Recognition of an HPr-rel-A system PqqD family protein by a minibinder

Target, an HPr-rel-A system PqqD family protein from the Terrabacteria group: MSLFQLVEHAVFDTTDGDGVLLDGLSGYYFHLNPVATRMLEAALCYPTLDEVVARLHDAIEADDATLRDGVSLLQAQLRVHHLLVNEKGTAIS

Starting binder, 93 residues: SNRLLDTLIPVAERFIEKYERKGNEEMKRKYRELLEKVKEIKEGEPSPEDRIILYKRIFKLIIKDDPGDKPNIYPKITLEELVEKFIKFAKAL

Modelled complex:
């Protein structure tokens, strides 16, 4: 299970570099800048933030804290737009 | 729909003429590529993939680049709304 999971009706396209998200139900498009595109690609492929950040060091010149904050910011933005499956687990806290 | 595509053709043609007069071959080529893609889509039945390609080409022509080390998702927009911005941009010619 990847760190992020898109809702079933979302389409993510990275052809030509920058990513686009299409909400297939509403018809709204979202453009992702290069950093957001790389972060979403990694978050859709790897199950933990540590693994995502490790992958991002190959693509983005930034320190660990900057990458972690960026992934968190991206997650918040995607949630505001209702593009992520609700990932609240039942883990003990 | 074909209405959206019919609107784009004359606008792209005006930009091609503008950049030919200015001697800007790079921009002239980009708008010619947009025109060719619009005509190609019109000959067939538009697909969801065709709409994404059209969105990305128009977006790159009228929206400034966002380089940097932070993720950014541009405000949600429909393809029709993006075309409206493009038409407004063209009226400045």
């Amino acid at each position: 299970m990847s760190l992020f999971q898109l809702v079933e009706h979302a389409v993510f396209d990275t052809t030509d570099g920058d990513g686009v998200l299409l909400d297939g139900l509403s018809g709204y498009y979202f453009h992702l800048n290069p950093v957001a595109t790389r972060m979403l690609e990694a978050a859709l492929c790897y199950p933990t933030l540590d693994e995502v950040v490790a992958r991002l060091h190959d693509a983005i010149e930034a320190d660990d804290a900057t990458l972690r904050d960026g992934v968190s910011l991206l997650q918040a933005q995607l949630r505001v737009h209702h593009l992520l499956v609700n990932e609240k687990g039942t883990a003990i806290s | 729909s074909n209405r959206l595509l019919d609107t784009l053709i004359p606008v792209a043609e005006r930009f091609i003429e503008k950049y030919e007069r200015k001697g800007n071959e790079e921009m002239k080529r980009k708008y010619r590529e947009l025109l060719e893609k619009v005509k190609e889509i019109k000959e067939g039945e538009p697909s969801p993939e065709d709409r994404i390609i059209l969105y990305k080409r128009i977006f790159k022509l009228i929206i400034k680049d966002d380089p940097g080390d932070k993720p950014n998702i541009y405000p949600k927009i429909t393809l029709e709304e993006l075309v409206e911005k493009f038409i407004k941009f063209a009226k400045a010619l």

The site has three parts. An exposed strand of the target, Tyr28 to Leu32, leads into Asn33 and forms backbone hydrogen bonds with the binder loop spanning Lys70 to Thr78. On one side, the target's helices offer a largely nonpolar pocket lined by Ala36, Met39, Gly70, Leu73 and Leu74. On the other, the target's Asp13, Val20 and Leu22 face binder helix 3.

Nothing here is measured in a laboratory: structures and outcomes alike are computed. Each variant is made from the running best, initially the starting binder, and its mutations are carried forward only if it does better.

1. For the Pro71→Phe, Thr78→Pro variant, predicted affinity for the target falls sharply relative to the running best. Binder Pro71 occupies the helical pocket, while Thr78 rests against the target's Tyr28. The variant has no reliably modelled binding position, so its new contacts are unknown. A rigid aromatic ring may fit the pocket poorly, or proline at 78 may distort the loop's end.

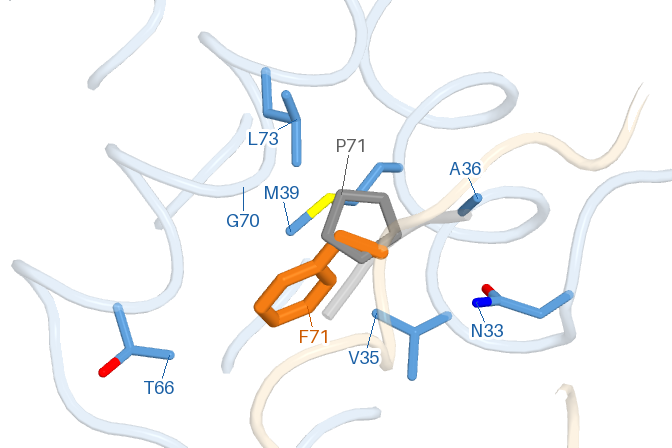
Pro71→Phe near the target's Ala36, Met39 and Leu73, with the old side chain in gray, the new one in orange and target residues in blue. The close-ups each come from a single predicted structure, whose polar contacts are dashed; the text counts only contacts that most of the models share.

2. The Lys76→Tyr, Thr78→Leu variant is predicted to bind less avidly than the running best. Binder Lys76 lies across the target's Tyr28 and Phe30, and Thr78 also meets Tyr28. Larger hydrophobic groups might seem suited to these rings, yet the variant cannot be placed with confidence. Added bulk beside the paired backbones is one possible cause.

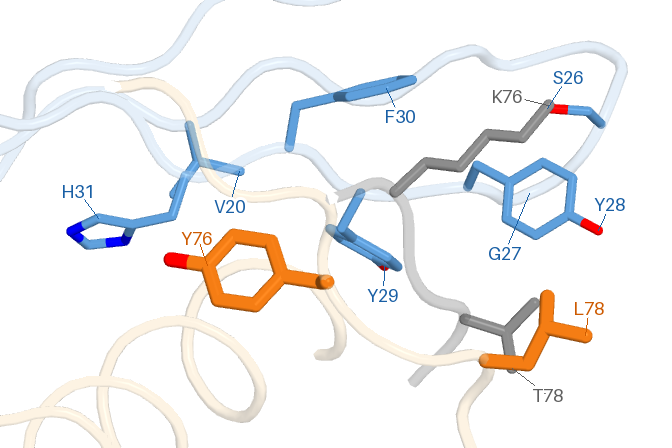
Lys76→Tyr and Thr78→Leu, overlaid on the earlier pose, near the target's Tyr28, Tyr29 and Phe30.

3. If Pro71→Leu and Ile77→Tyr are engineered into this binder, the target is expected to find it a looser partner. Both sit in the binder loop, where Pro71 fills the pocket and Ile77 pairs its backbone with the target's Tyr29. No dependable complex emerges. Leucine keeps the nonpolar character, so its branched shape may be the difficulty, or the loss of a strand-favoring isoleucine.

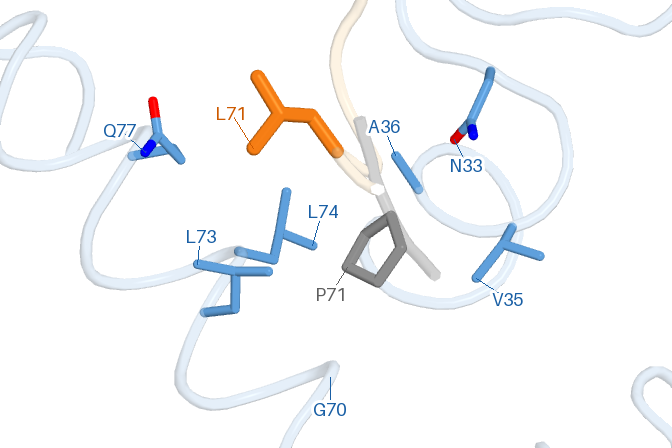
Pro71→Leu, overlaid on the earlier pose, near the target's Ala36, Leu73 and Leu74.

4. The binder with Phe59→Tyr and Glu81→Tyr is predicted to bind far less avidly than the running best. Phe59, in binder helix 3, leans on the target's His31, whereas Glu81, in helix 4, only grazes the target's Tyr28. The variant's placement is uncertain, and the old contacts do not explain so large a loss.

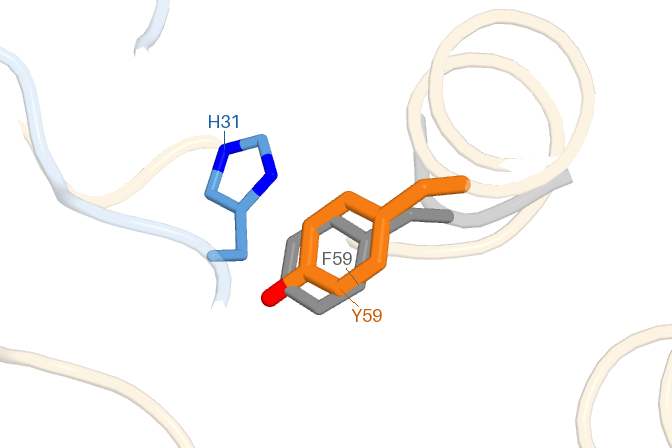
Phe59→Tyr beside the target's His31.

5. For the Lys70→Gly, Glu81→Leu variant, computed affinity drops steeply, and the binding mode is unresolved. Binder Lys70 hydrogen-bonds to the target's Asn33 through its backbone. Glycine could still make that bond, but its flexibility may unsettle the loop. Leucine at 81 also removes a charge from the interface rim, and the two effects cannot be separated.

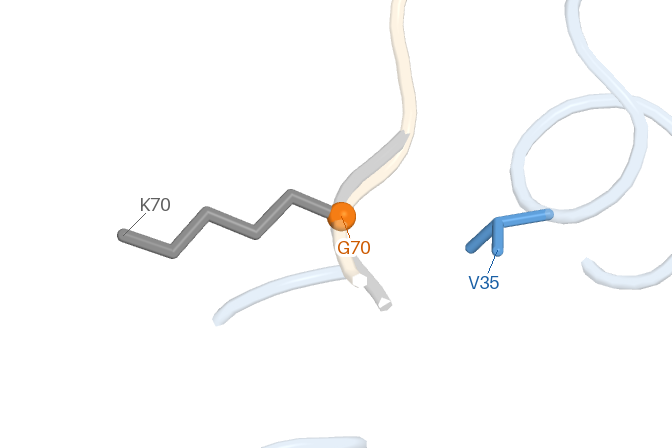
Lys70→Gly near the target's Val35.

6. The Phe59→Leu, Pro71→Thr variant is likely to bind much less avidly than the running best. It removes the binder's aromatic ring from the target's His31 and brings a hydroxyl group to the nonpolar pocket. Either change could be costly, but no trustworthy arrangement of the chains is available to decide between them.

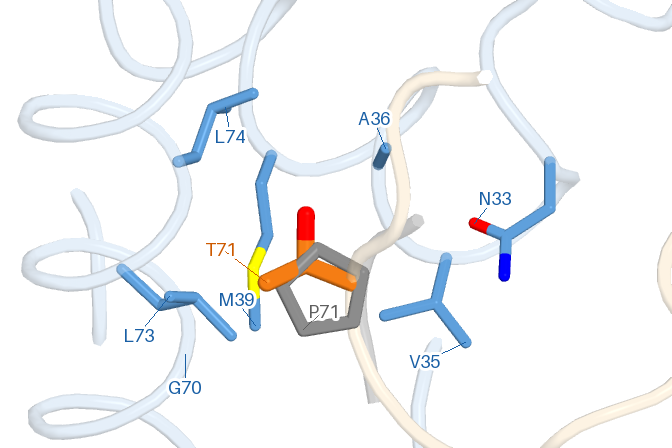
Pro71→Thr near the target's Ala36, Met39, Leu73 and Leu74.

7. With Ile52→Thr and Ile73→Arg, the binder is expected to be a far looser partner. Ile52, in binder helix 3, contacts the target's Asp13 and Leu22, while Ile73 of the loop nestles among the target's Phe30, Leu74, Gln77 and Leu78. The complex becomes ill defined, plausibly because both hydrophobic contacts turn polar. Burying an arginine without a countercharge is usually expensive.

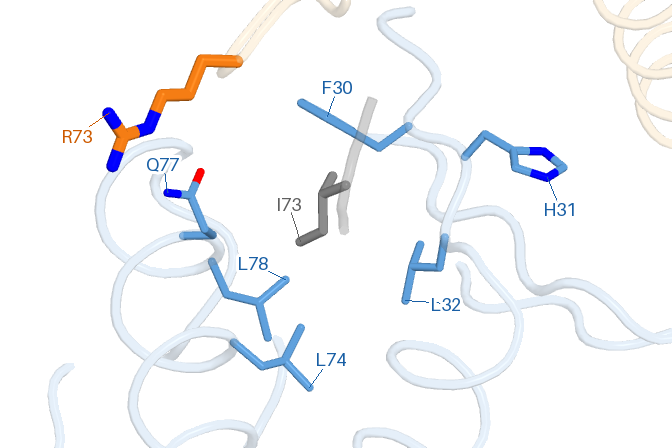
Ile73→Arg, overlaid on the earlier pose, near the target's Phe30, Leu74, Gln77 and Leu78.

8. The binder with Tyr55→His and Lys60→Glu should, by prediction, bind less avidly than the running best. In binder helix 3, Tyr55 covers the target's Val20, Tyr29 and His31, and Lys60 brushes the target's Asp16. No firm pose results. Histidine offers less nonpolar surface, and glutamate may be repelled by the target's acidic loop.

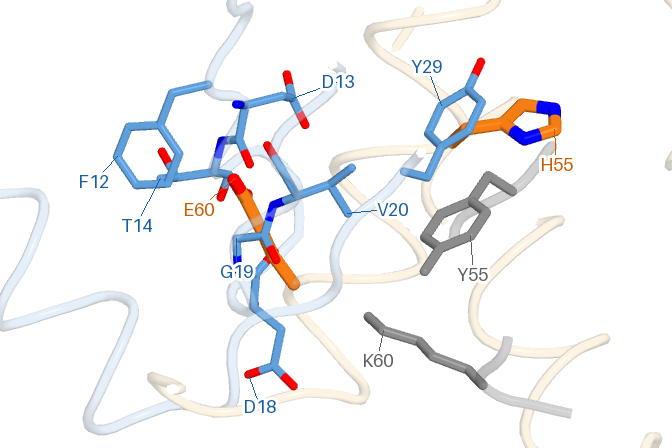
Tyr55→His and Lys60→Glu, overlaid on the earlier pose, near the target's Asp13, Asp18, Val20 and Tyr29.

9. For the Leu79→Glu, Glu81→Pro variant, predicted affinity falls a long way, and the binder finds no convincing position. These helix 4 residues make only glancing contact with the target's Tyr29 and Tyr28, respectively. Such contacts hardly account for the result, and a new charge and a proline may instead disturb the binder's own helix.

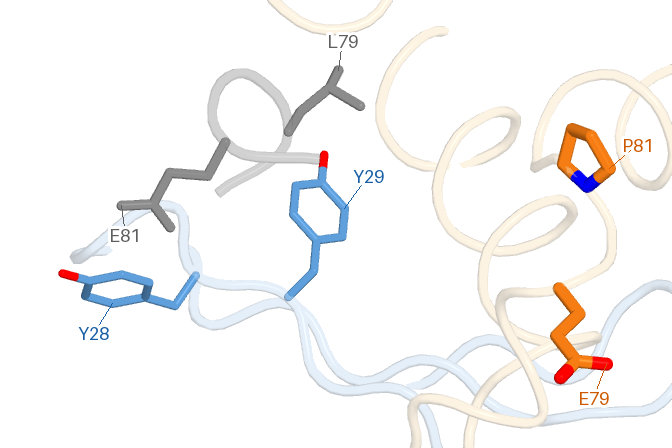
Leu79→Glu and Glu81→Pro, overlaid on the earlier pose, near the target's Tyr28 and Tyr29.

10. The Lys56→Met, Lys76→Leu variant is predicted to bind far less avidly than the running best. Lys56, in binder helix 3, forms a salt bridge with the target's Asp13, hydrogen-bonds to the backbone of its Thr15 and lies against its Val20. Methionine has a similar shape but lacks the ammonium group behind those polar bonds. The pose is undetermined, and leucine at 76 may share responsibility.

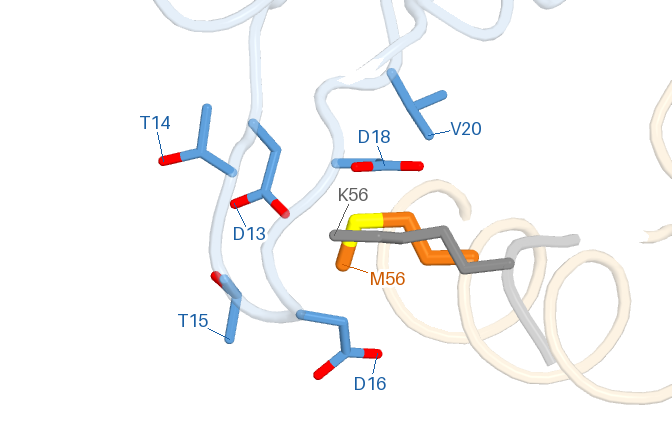
Lys56→Met near the target's Asp13, Thr15, Asp18 and Val20.

11. If Pro71→Arg and Asn72→Asp are introduced, the target is expected to find the binder a much looser partner. Binder Asn72, next to the pocket residue, holds the target's Asn33 through backbone hydrogen bonds and side-chain contact. The variant cannot be positioned reliably. Charges at the nonpolar pocket and beside the paired backbones probably carry a heavy cost for shedding water.

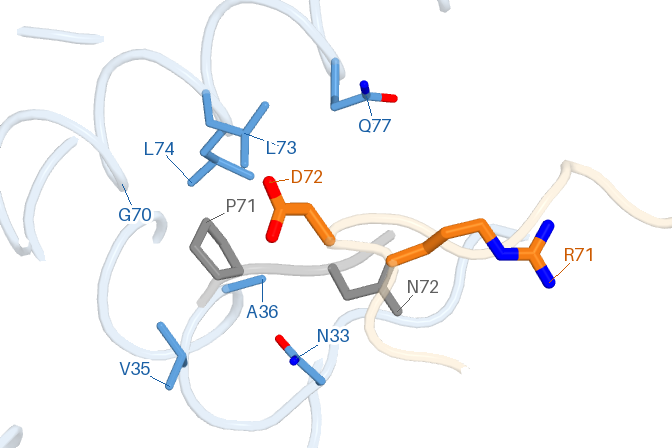
Pro71→Arg and Asn72→Asp, overlaid on the earlier pose, near the target's Asn33, Ala36 and Leu74.

12. The binder with Lys56→Phe and Lys76→Leu is predicted to bind far less avidly, again without a credible complex. Phenylalanine, like methionine, cannot form a salt bridge with the target's Asp13. Because this variant shares Lys76→Leu with variant 10, the pair does not establish which lysine matters more.

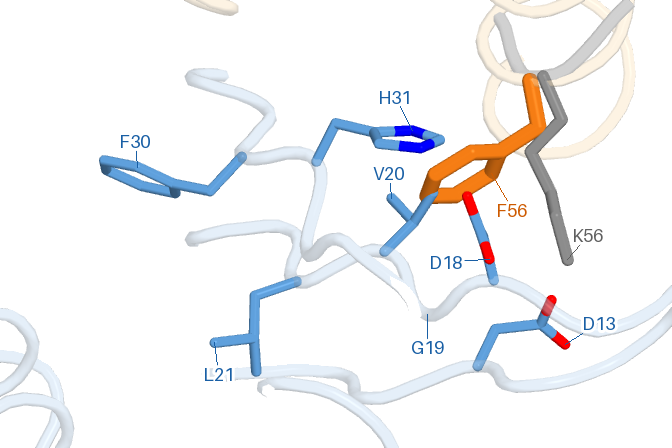
Lys56→Phe, overlaid on the earlier pose, near the target's Asp13, Asp18 and Val20.

13. For the Pro71→Tyr, Ile73→Met variant, computed affinity falls relative to the running best. The original binder residues flank the target's Leu74, one in the pocket and the other beside the target's Phe30. The new geometry is uncertain. Tyrosine may be too broad for the pocket, as suggested for phenylalanine, and methionine gives up isoleucine's compact shape.

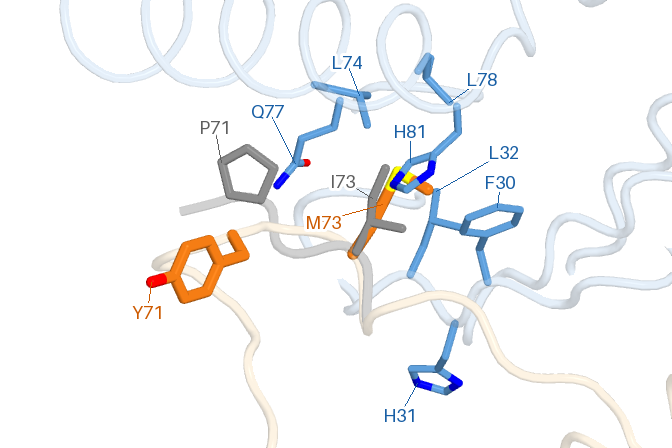
Ile73→Met and Pro71→Tyr, with the target's Phe30, Leu74, Gln77 and Leu78.

14. The Leu4→Tyr, Lys76→Pro variant is predicted to bind far more avidly and becomes the running best. Binder Pro76 keeps the lysine's contacts with the target's Tyr28 and Phe30 and also reaches the target's His81. Proline sits well against aromatic rings and restricts the backbone, which may hold the loop in its binding shape. Position 4, in binder helix 1, makes no lasting target contact before or after, although an indirect contribution remains possible.

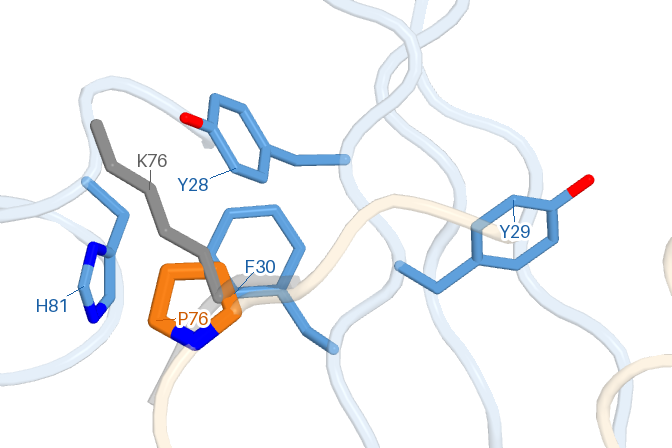
Lys76→Pro with the target's Tyr28, Phe30 and His81.

15. With Lys56→Leu and Thr78→Val added, the binder is expected to be a much looser partner. Here the new contacts can be read. Binder Leu56 still meets the target's Val20, but loses the salt bridge to its Asp13 and the hydrogen bonds that lysine makes to the Thr15 and Asp18 backbone in the running best. Binder Val78 preserves the contact with the target's Tyr28, so the missing ammonium group is the likelier cause.

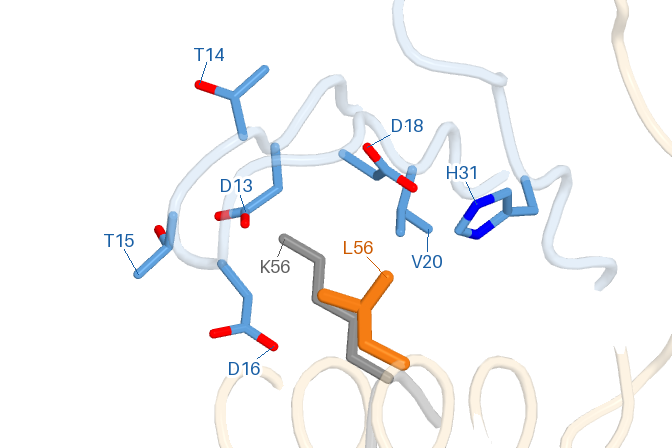
Lys56→Leu near the target's Asp13, Thr15, Asp18 and Val20.

16. The binder with Gly68→Tyr and Pro76→Val should bind far less avidly than the running best, according to the prediction. Gly68, in the binder loop, just skims the target's Asn33 and Val35, and Pro76 sits against the target's aromatic rings. No settled pose remains. Valine lacks proline's backbone constraint, while tyrosine may block a turn that glycine permits.

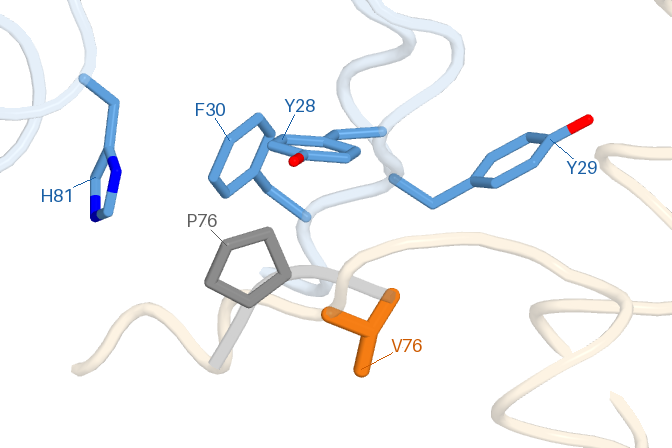
Pro76→Val near the target's Tyr28, Phe30 and His81.

17. For the Asp50→Ser, Pro71→Met variant, predicted affinity rises, making it the running best. Binder Met71 retains the pocket contacts with the target's Ala36, Met39, Gly70, Leu73 and Leu74, but gives up the contact with its Val35 and a backbone hydrogen bond to its Gln77. Binder Ile73 also loses a backbone bond to that glutamine and its contact with the target's Leu78, while binder Tyr55 gains a hydrogen bond to the target's His31.
A flexible, unbranched, nonpolar side chain may adapt to the pocket better than the earlier replacements. Those had different accompanying mutations and lacked Pro76, however, and Ser50 in helix 3 may contribute despite having no persistent target contact.

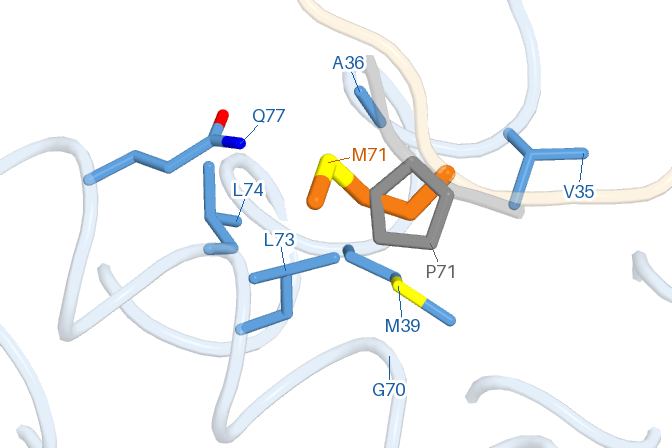
Pro71→Met with the target's Ala36, Met39, Gly70, Leu73 and Leu74.

18. The Tyr74→Thr, Leu79→Phe variant is likely to bind far less avidly than the running best. Binder Thr74 keeps the backbone pairing and contact with the target's His31 and adds a hydrogen bond to that residue's backbone. Binder Phe79, like leucine, rests on the target's Tyr29, and binder Ile73 newly touches the target's Leu32. However, binder Tyr55 loses its bond to His31, and binder Ile52 parts from the target's Val11. Exchanging these side chains may shift helix 3, at a cost the new contacts do not repay.

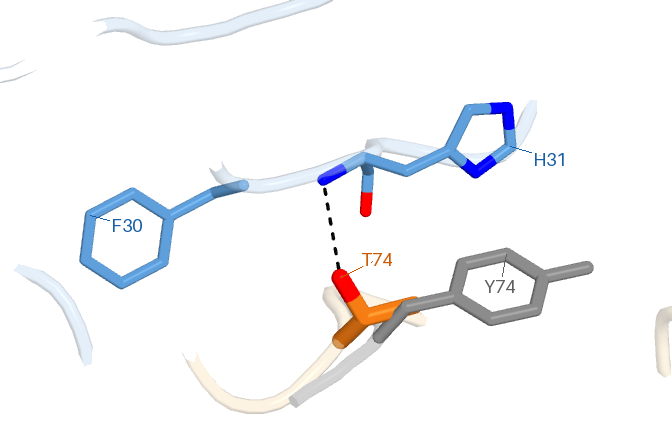
Tyr74→Thr with the target's Phe30 and His31.

The best design overall is variant 17, which carries Leu4→Tyr, Asp50→Ser, Pro71→Met and Lys76→Pro. It has a confidently modelled interface and is predicted to bind far better than the starting binder.

Final binder: SNRYLDTLIPVAERFIEKYERKGNEEMKRKYRELLEKVKEIKEGEPSPESRIILYKRIFKLIIKDDPGDKMNIYPPITLEELVEKFIKFAKAL

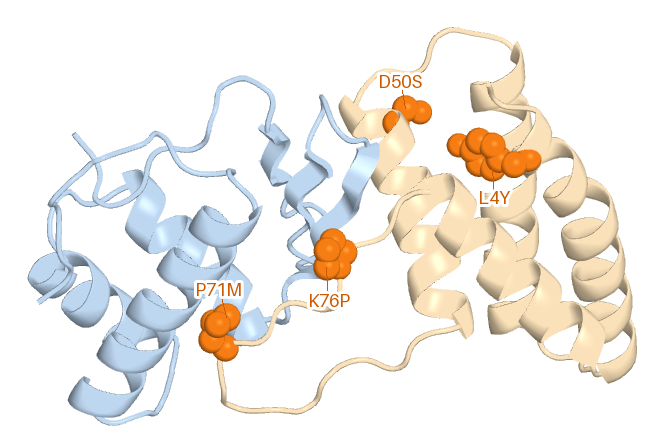
The final complex, with the target in pale blue, the binder in pale orange and the side chains that differ from the start as orange spheres.

The predictions favor a binder loop whose backbone pairs with the target's Tyr29, His31 and Asn33, through binder positions 77, 74 and 72. Along that loop they favor methionine at 71 for the helical pocket, isoleucine at 73 beside the target's Phe30 and Leu74, and proline at 76 against its Tyr28, Phe30 and His81. Aromatic residues at binder positions 55, 59 and 74 surround the target's His31, and binder Ile52 covers the target's Val11, Val20 and Leu22. The acidic patch calls for positive charge, with binder Lys56 pairing with the target's Asp13 and, in the final model, binder Lys60 with its Asp18.

Since every variant changes two residues, each preference is an inference. The predictions argue against nonpolar replacements at 56, charges at 71 or 73, and aromatic or branched side chains at 71. They also disfavor giving up Pro76, shrinking the aromatic residues around the target's His31, and assuming that lightly contacting positions such as 68, 79 and 81 are free to change.